Scientist: The surface this binder covers is a mostly helical stretch of a CCHC-type zinc finger protein from Amborella trichopoda, where hydrophobic patches lie among charged side chains.

The target reads: MSTAKELWEVLEAKYKEDACRKKYLISRYLNFKITEENLVLAQIHDFQIIANELASNGIKFDNLFHVEAIIDKLLPSWKDYKNTLMHKSEDFSLEQLMTHLRIEEETRLRDKKEYKSQMAIRAHAVEGSRKKKPTTEKGMKIEDNKEEKKDSKV

The starting design, a 68-residue minibinder with two helices, reads: MIKKIEKKIKKIAKLEVIEGLYDVLEYYRKRYKKLKKGSDGPRIYFWMKRMIKGIQRQIKKFSEEIFQ

Here is the predicted structure of the unmutated complex.
């Protein structure tokens, strides 16, 4: 049972498994996506976990590449900010990039809250002019029925 | 001996990992080829070129470890 063939097979299985894990981590790095559903900074921390696992496995992308990969993965809704970062990417350490991203996300969250507050104030001030109709007794009412359907829809 | 066999197997495994890095390289090369010059292309074009070079540096570094 401890033949040269058996030893070869054990070593091959060991190193194949290790290579498969590394290729999986590379794939996770490449295919990682940031979505609108969660905070951007939190998702980048998840991406950093993948990068750290790659580094512990001997695959460490240089700082500029990793910084640029983060910028590349930013949301489309951050397009103008993303363009700004592309001009400066050579000047960033990872820590500096994360600080800039934190500030930008905080600013966007604050602006979103302020916009909602302003819309509420404006809606109060323009009460009655913004609605067409009123939507009437929304109680409509529907199922009565009636005459020929004058074009109901659908 | 066992060390000679293990070195050969490790080299084969590292070449498989390098194939994974080539997948990343091919991804950015495809994006690079799809870029339009003259709109947002010039800036993104040079940026993708730097990404491609960064991946190539990592592949070279990892390949050098194989040859010891």
């Amino acid at each position: 049972m401890s033949t040269a063939k058996e030893l070869w097979e054990v070593l091959e299985a060991k190193y194949k498994e290790d290579a498969c894990r590394k290729k999986y981590l590379i794939s996770r790095y490449l295919n990682f996506k940031i979505t609108e559903e969660n905070l951007v900074l939190a998702q980048i921390h998840d991406f950093q976990i993948i990068a750290n696992e790659l580094a512990s496995n001997g695959i460490k992308f240089d700082n500029l590449f990793h910084v640029e990969a983060i910028i590349d993965k930013l949301l489309p809704s951050w397009k103008d900010y993303k363009n700004t970062l592309m001009h400066k990417s050579e000047d960033f350490s990872l820590e500096q990039l994360m600080t800039h991203l934190r500030i930008e996300e905080e600013t966007r969250l604050r602006d979103k809250k302020e916009y909602k507050s302003q819309m509420a104030i404006r809606a109060h001030a323009v009460e009655g002019s913004r609605k067409k109709k009123p939507t009437t007794e929304k109680g409509m009412k529907i199922e009565d029925n009636k005459e020929e359907k004058k074009d109901s829809k659908v | 001996m066992i060390k000679k066999i293990e070195k050969k197997i490790k080299k084969i495994a590292k070449l498989e990992v390098i194939e994974g890095l080539y997948d990343v390289l091919e991804y950015y090369r495809k994006r690079y080829k799809k870029l339009k010059k003259g709109s947002d292309g010039p800036r993104i074009y040079f940026w993708m070129k730097r990404m491609i070079k960064g991946i190539q540096r990592q592949i070279k570094k990892f390949s050098e470890e194989i040859f010891q």

Colleague: The structures are computed, and every shift in binding is a prediction rather than a measurement. Each round is compared with the best design so far, the baseline.

Scientist: Binder R50, in helix 2, forms salt bridges with target E68 and E90 and a hydrogen bond with S89. How does R50P look for binding?

Colleague: Unremarkable, with predicted binding about unchanged, so the baseline stays. Proline only grazes target L64, which suggests those polar links are dispensable here.

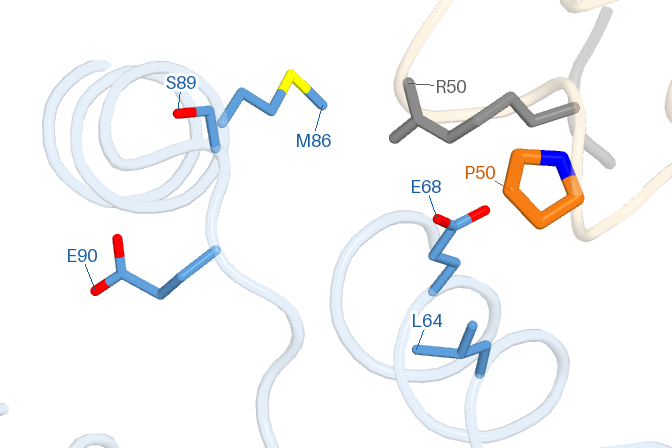
R50P near target E68, S89 and E90, with the old side chain gray, the new one orange and target residues blue. The close-ups each come from a single predicted structure, whose polar contacts are dashed; only those that persist from model to model count as bonds in the text.

Scientist: In helix 1, A13 rests on target Y15, and R31 pairs with target D72. Do A13S and R31L together weaken or strengthen binding?

Colleague: They weaken predicted binding greatly. No reliable pose emerges, so neither change can be singled out.

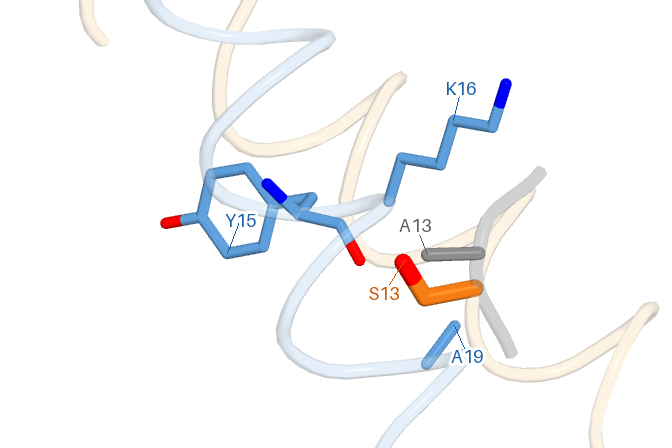
A13S laid onto the earlier pose, near target Y15, K16 and A19.

Scientist: Binder E16 skims target A19 and K23, V17 sits against target A19 and K22, and M48 brushes target D72. Is the E16R, V17E, M48Q variant a weaker or stronger partner?

Colleague: Far weaker, the prediction says, with no dependable pose. A charge at valine's packing site may be costly, though the other changes could contribute.

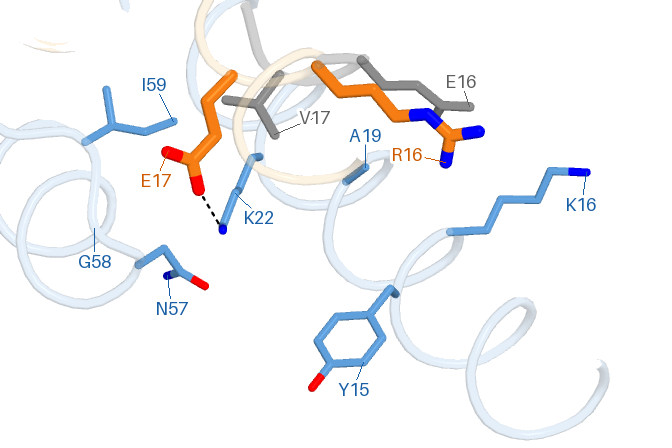
V17E and E16R near target A19 and K22.

Scientist: Binder L21 contacts target I26 and F61, while M51 covers target F65, E68 and A69. Which direction does binding move with L21E and M51A?

Colleague: Sharply downward in the prediction, leaving the pose uncertain. Charging one hydrophobic side chain and shortening another probably undermines the central packing.

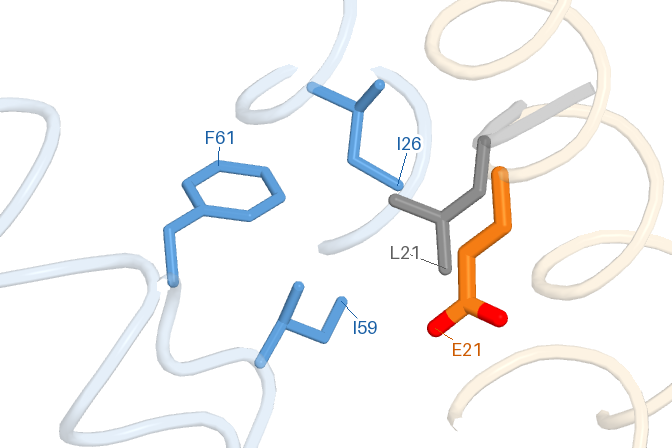
L21E near target I26, I59 and F61.

Scientist: In helix 2, W47 lies against target E68, D72 and M86, hydrogen-bonding to E68. How does W47M look?

Colleague: Very promising: predicted binding improves greatly, making this the baseline. Methionine keeps those neighbours and reaches target I71. Its flexible chain may fit better than a rigid ring, despite losing the hydrogen bond and binder R50's bridge to target E90.

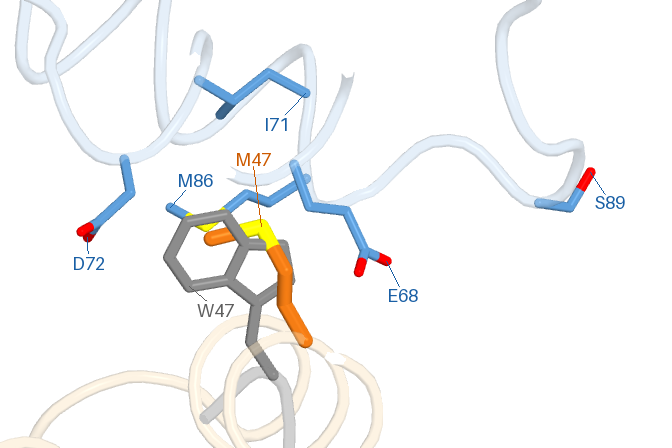
W47M near target E68, I71, D72 and M86.

Scientist: Binder G20 scarcely reaches target K23 and I26, and I44 leans on target M86. Do G20V and I44L weaken or strengthen binding?

Colleague: They weaken it, as modelled. Valine presses on target K23 and I26, and leucine retains M86, but binder E19, L21 and Y28 lose their respective contacts with target K23, F61 and F65. The added bulk may displace helix 1.

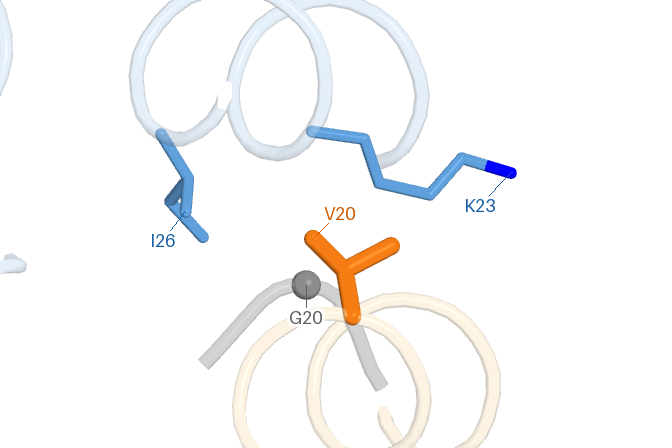
G20V near target K23 and I26.

Scientist: Binder I2 touches target L7, and R43 touches target M86 and H87. Is the I2E, R43A variant a weaker or stronger partner?

Colleague: Stronger, it appears from the prediction, and both changes carry forward. Those contacts persist, and binder R50 regains target E90. Less positive charge might suit this lysine-rich binder, but neither change is isolated.

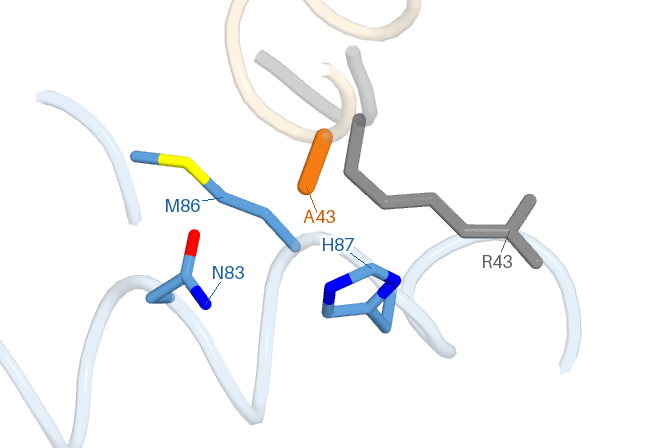
R43A near target N83, M86 and H87.

Scientist: Binder D23 grazes target L30, and M51 still covers target F65, E68 and A69. Which way does binding move with D23G and M51L?

Colleague: Nowhere; the prediction stays flat, and neither is kept. Leucine loses target A69 but holds F65 and E68, perhaps enough to stand in for methionine.

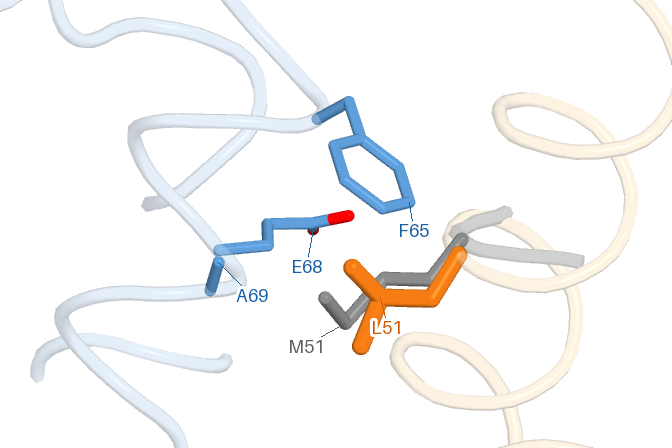
M51L near target F65, E68 and A69.

Scientist: Binder E19 bridges to target K23, A43 meets target M86 and H87, and F62 brushes target I59. How do E19Q, A43Q and F62I look?

Colleague: Unremarkable, with computed binding similar, so the baseline stands. Binder Q43 adds a hydrogen bond to target H87, while positions 19 and 62 lose steady contact. These effects may be small or may cancel.

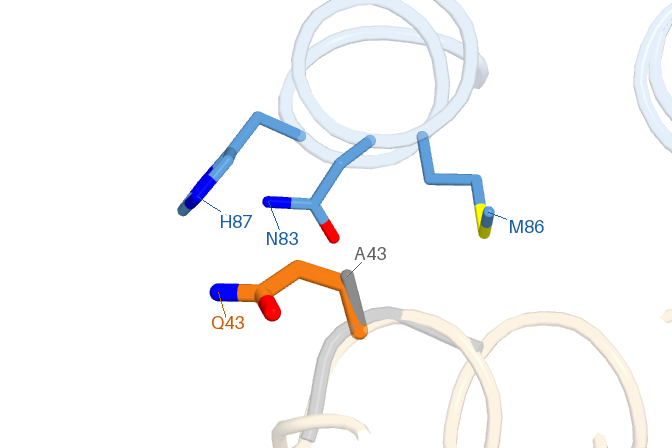
A43Q near target N83, M86 and H87.

Scientist: I12, in helix 1, has no lasting target contact. Does I12R weaken or strengthen binding?

Colleague: Neither; predicted binding is steady, and the baseline stays. Arginine bridges to target E12, but binder E6 loses target Y15, possibly offsetting that gain.

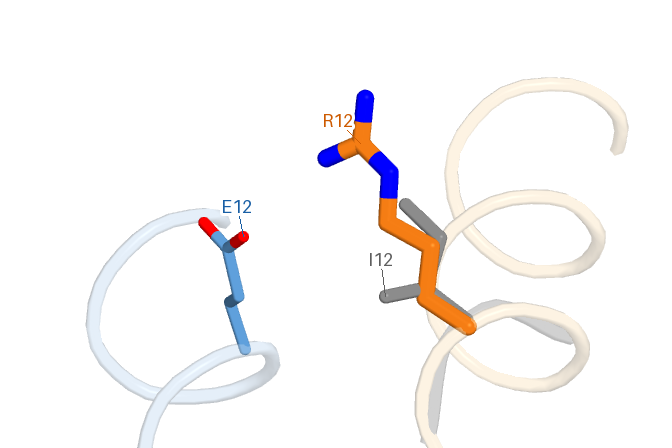
I12R near target E12.

Scientist: Y28, also in helix 1, rests against target F65. Is the Y28Q variant a weaker or stronger partner?

Colleague: Much weaker, by prediction. Glutamine merely skims target L30, and binder L21 loses target F61. A smaller polar side chain probably cannot replace the aromatic packing.

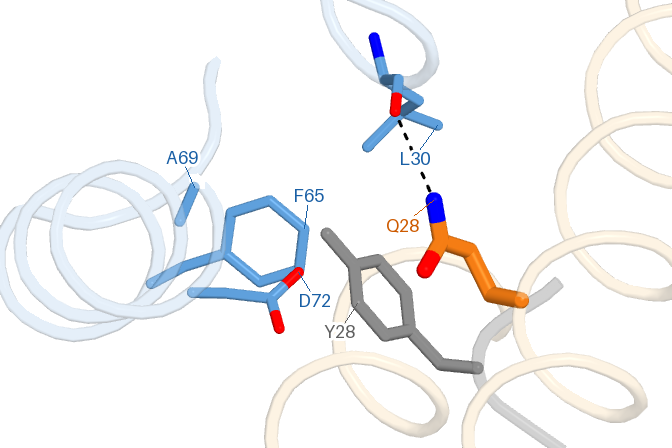
Y28Q near target L30 and F65.

Scientist: Binder I44 leans on target M86. Which direction does binding move with I44L alone?

Colleague: Nowhere, as computed, so isoleucine stays. Leucine makes the same contact. That points to G20V as the likelier problem in the earlier pair, although the baseline differs.

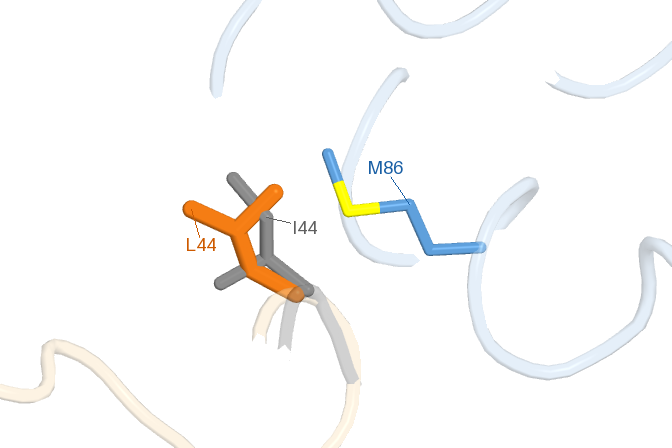
I44L near target M86.

Scientist: In helix 1, I5 touches target W8, I9 touches target W8, L11, E12 and Y15, and I12 has no steady partner. How do I5M, I9A and I12R look together?

Colleague: Promising: predicted binding improves, and all three enter the baseline. Methionine spans target A4, L7 and W8, alanine keeps W8 and L11, and arginine lies on W8 while bridging to E12. Since I12R alone makes little difference, the smaller alanine may be making room for its longer neighbours.

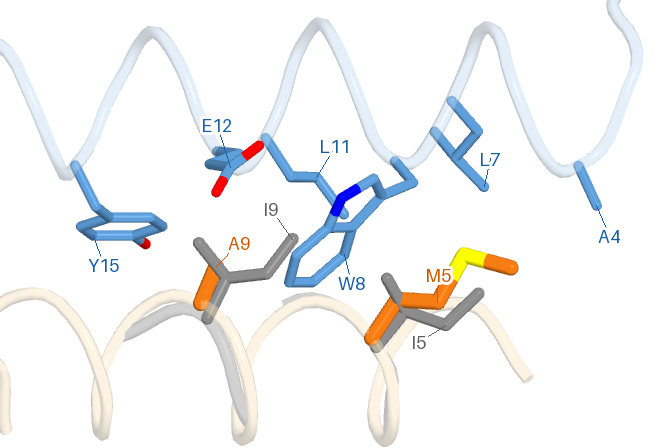
I9A and I5M near target A4, L7, W8 and L11.

Scientist: I52, in helix 2, makes no persistent target contact. Does I52V weaken or strengthen binding?

Colleague: Neither, in the prediction, and it is not kept. Valine also stays clear of the target, which probably explains why.

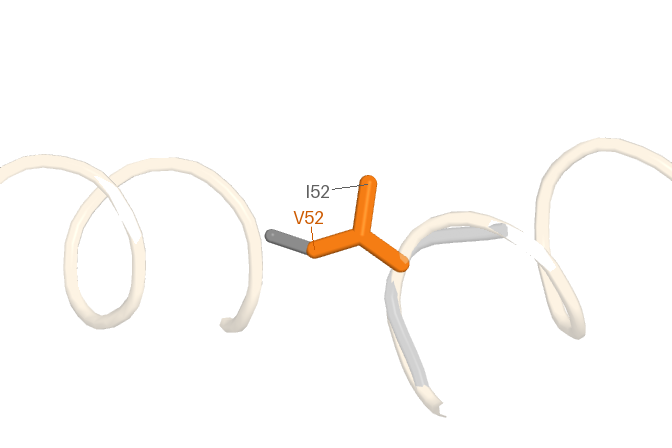
I52V, with no target residue close enough to draw.

Scientist: Back at binder Y28, against target F65, is the Y28H variant a weaker or stronger partner?

Colleague: Weaker, it appears from the prediction. Histidine only brushes target L30 and F65, so its ring seems too small or too polar for this patch.

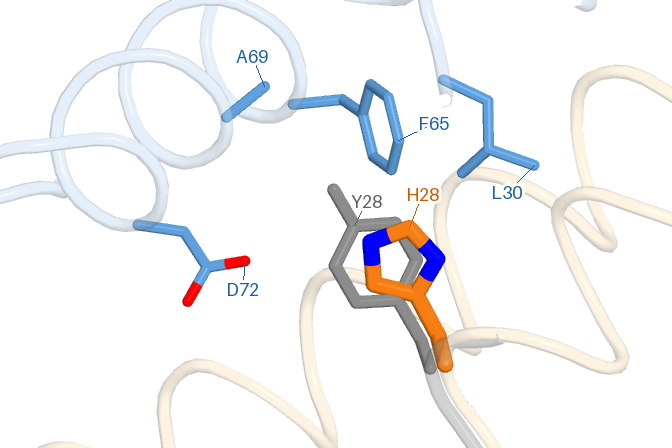
Y28H near target L30 and F65.

Scientist: Binder M47 contacts target E68, I71, D72 and M86. Which way does binding move with M47L?

Colleague: Downward, as modelled. Leucine misses target I71, as tryptophan does, which suggests that methionine's slender, unbranched reach matters.

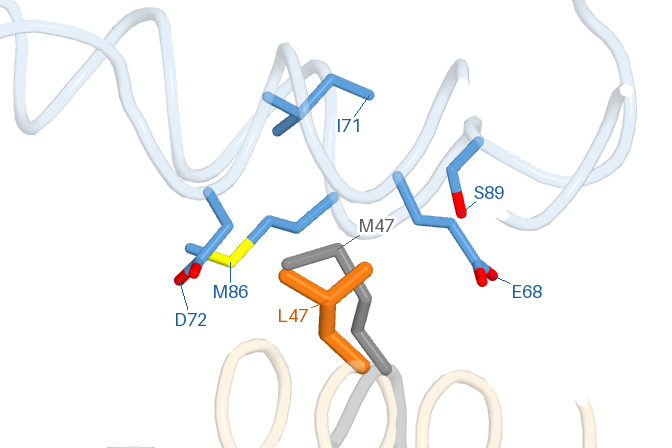
M47L near target E68, I71, D72 and M86.

Scientist: How does I44Y look, where the binder's isoleucine meets target M86?

Colleague: Poor; predicted binding deteriorates. Tyrosine keeps M86 and hydrogen-bonds to target D72, so local contacts don't explain the decline. Its bulk may shift helix 2.

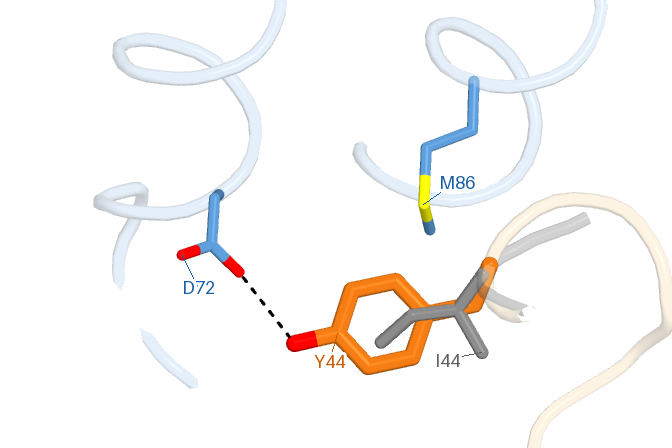
I44Y near target D72 and M86.

Scientist: Does Y28L, replacing the binder's ring against target F65, weaken or strengthen binding?

Colleague: It weakens computed binding, although leucine still contacts F65. Taken with glutamine and histidine, this suggests that the site prefers a broad aromatic face.

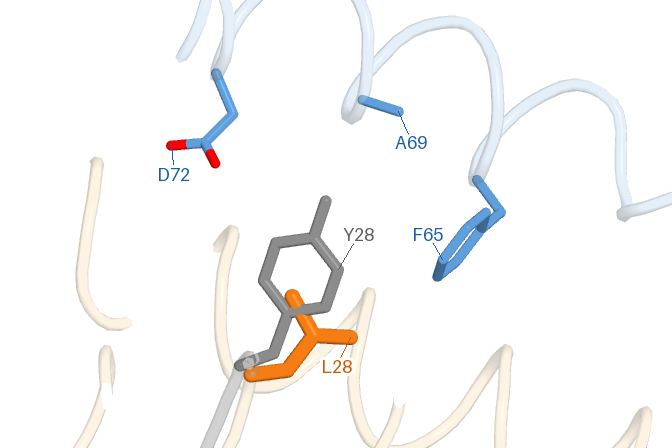
Y28L near target F65, A69 and D72.

Scientist: I66, in a loop at the binder's tail, grazes target G58 and I59. Is the I66N variant a weaker or stronger partner?

Colleague: Apparently neither, by prediction, so the baseline holds. Asparagine has no steady partner, and binder Q58 loses target D62, suggesting that these contacts contribute little.

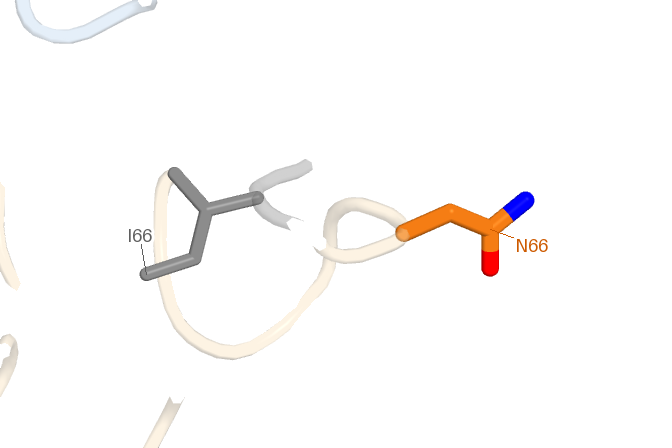
I66N, with the old binder laid onto the new pose and no target residue close enough to draw.

Scientist: Which design comes out best overall?

Colleague: The one carrying I2E, I5M, I9A, I12R, R43A and W47M. It is predicted to bind far better than the start, with a confidently modelled interface.

Its sequence is: MEKKMEKKAKKRAKLEVIEGLYDVLEYYRKRYKKLKKGSDGPAIYFMMKRMIKGIQRQIKKFSEEIFQ

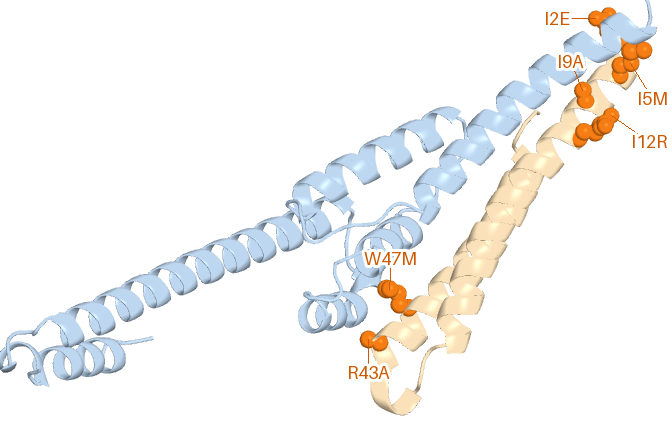
The final complex, with the target pale blue, the binder pale orange and side chains that differ from the start as orange spheres.

Scientist: So what does this target want from a binder?

Colleague: The predictions most clearly favor methionine at binder position 47, reaching target I71, and tyrosine at 28, against target F65. Around target W8 and E12, they favor binder M5, A9 and R12 as a group. Binder E2 and A43 are likewise supported only as a pair.

Hydrophobic side chains at binder positions 17, 21 and 51 look worth keeping, as do A13, R31 and the tiny G20, though that evidence comes from combined changes. Position 44 accepts isoleucine or leucine against target M86.

The predictions argue against tryptophan or leucine at binder position 47, smaller side chains at 28, tyrosine at 44, and probably charges within the hydrophobic patches. Overall, they favor a close fit to those patches over an extra hydrogen bond or salt bridge alone.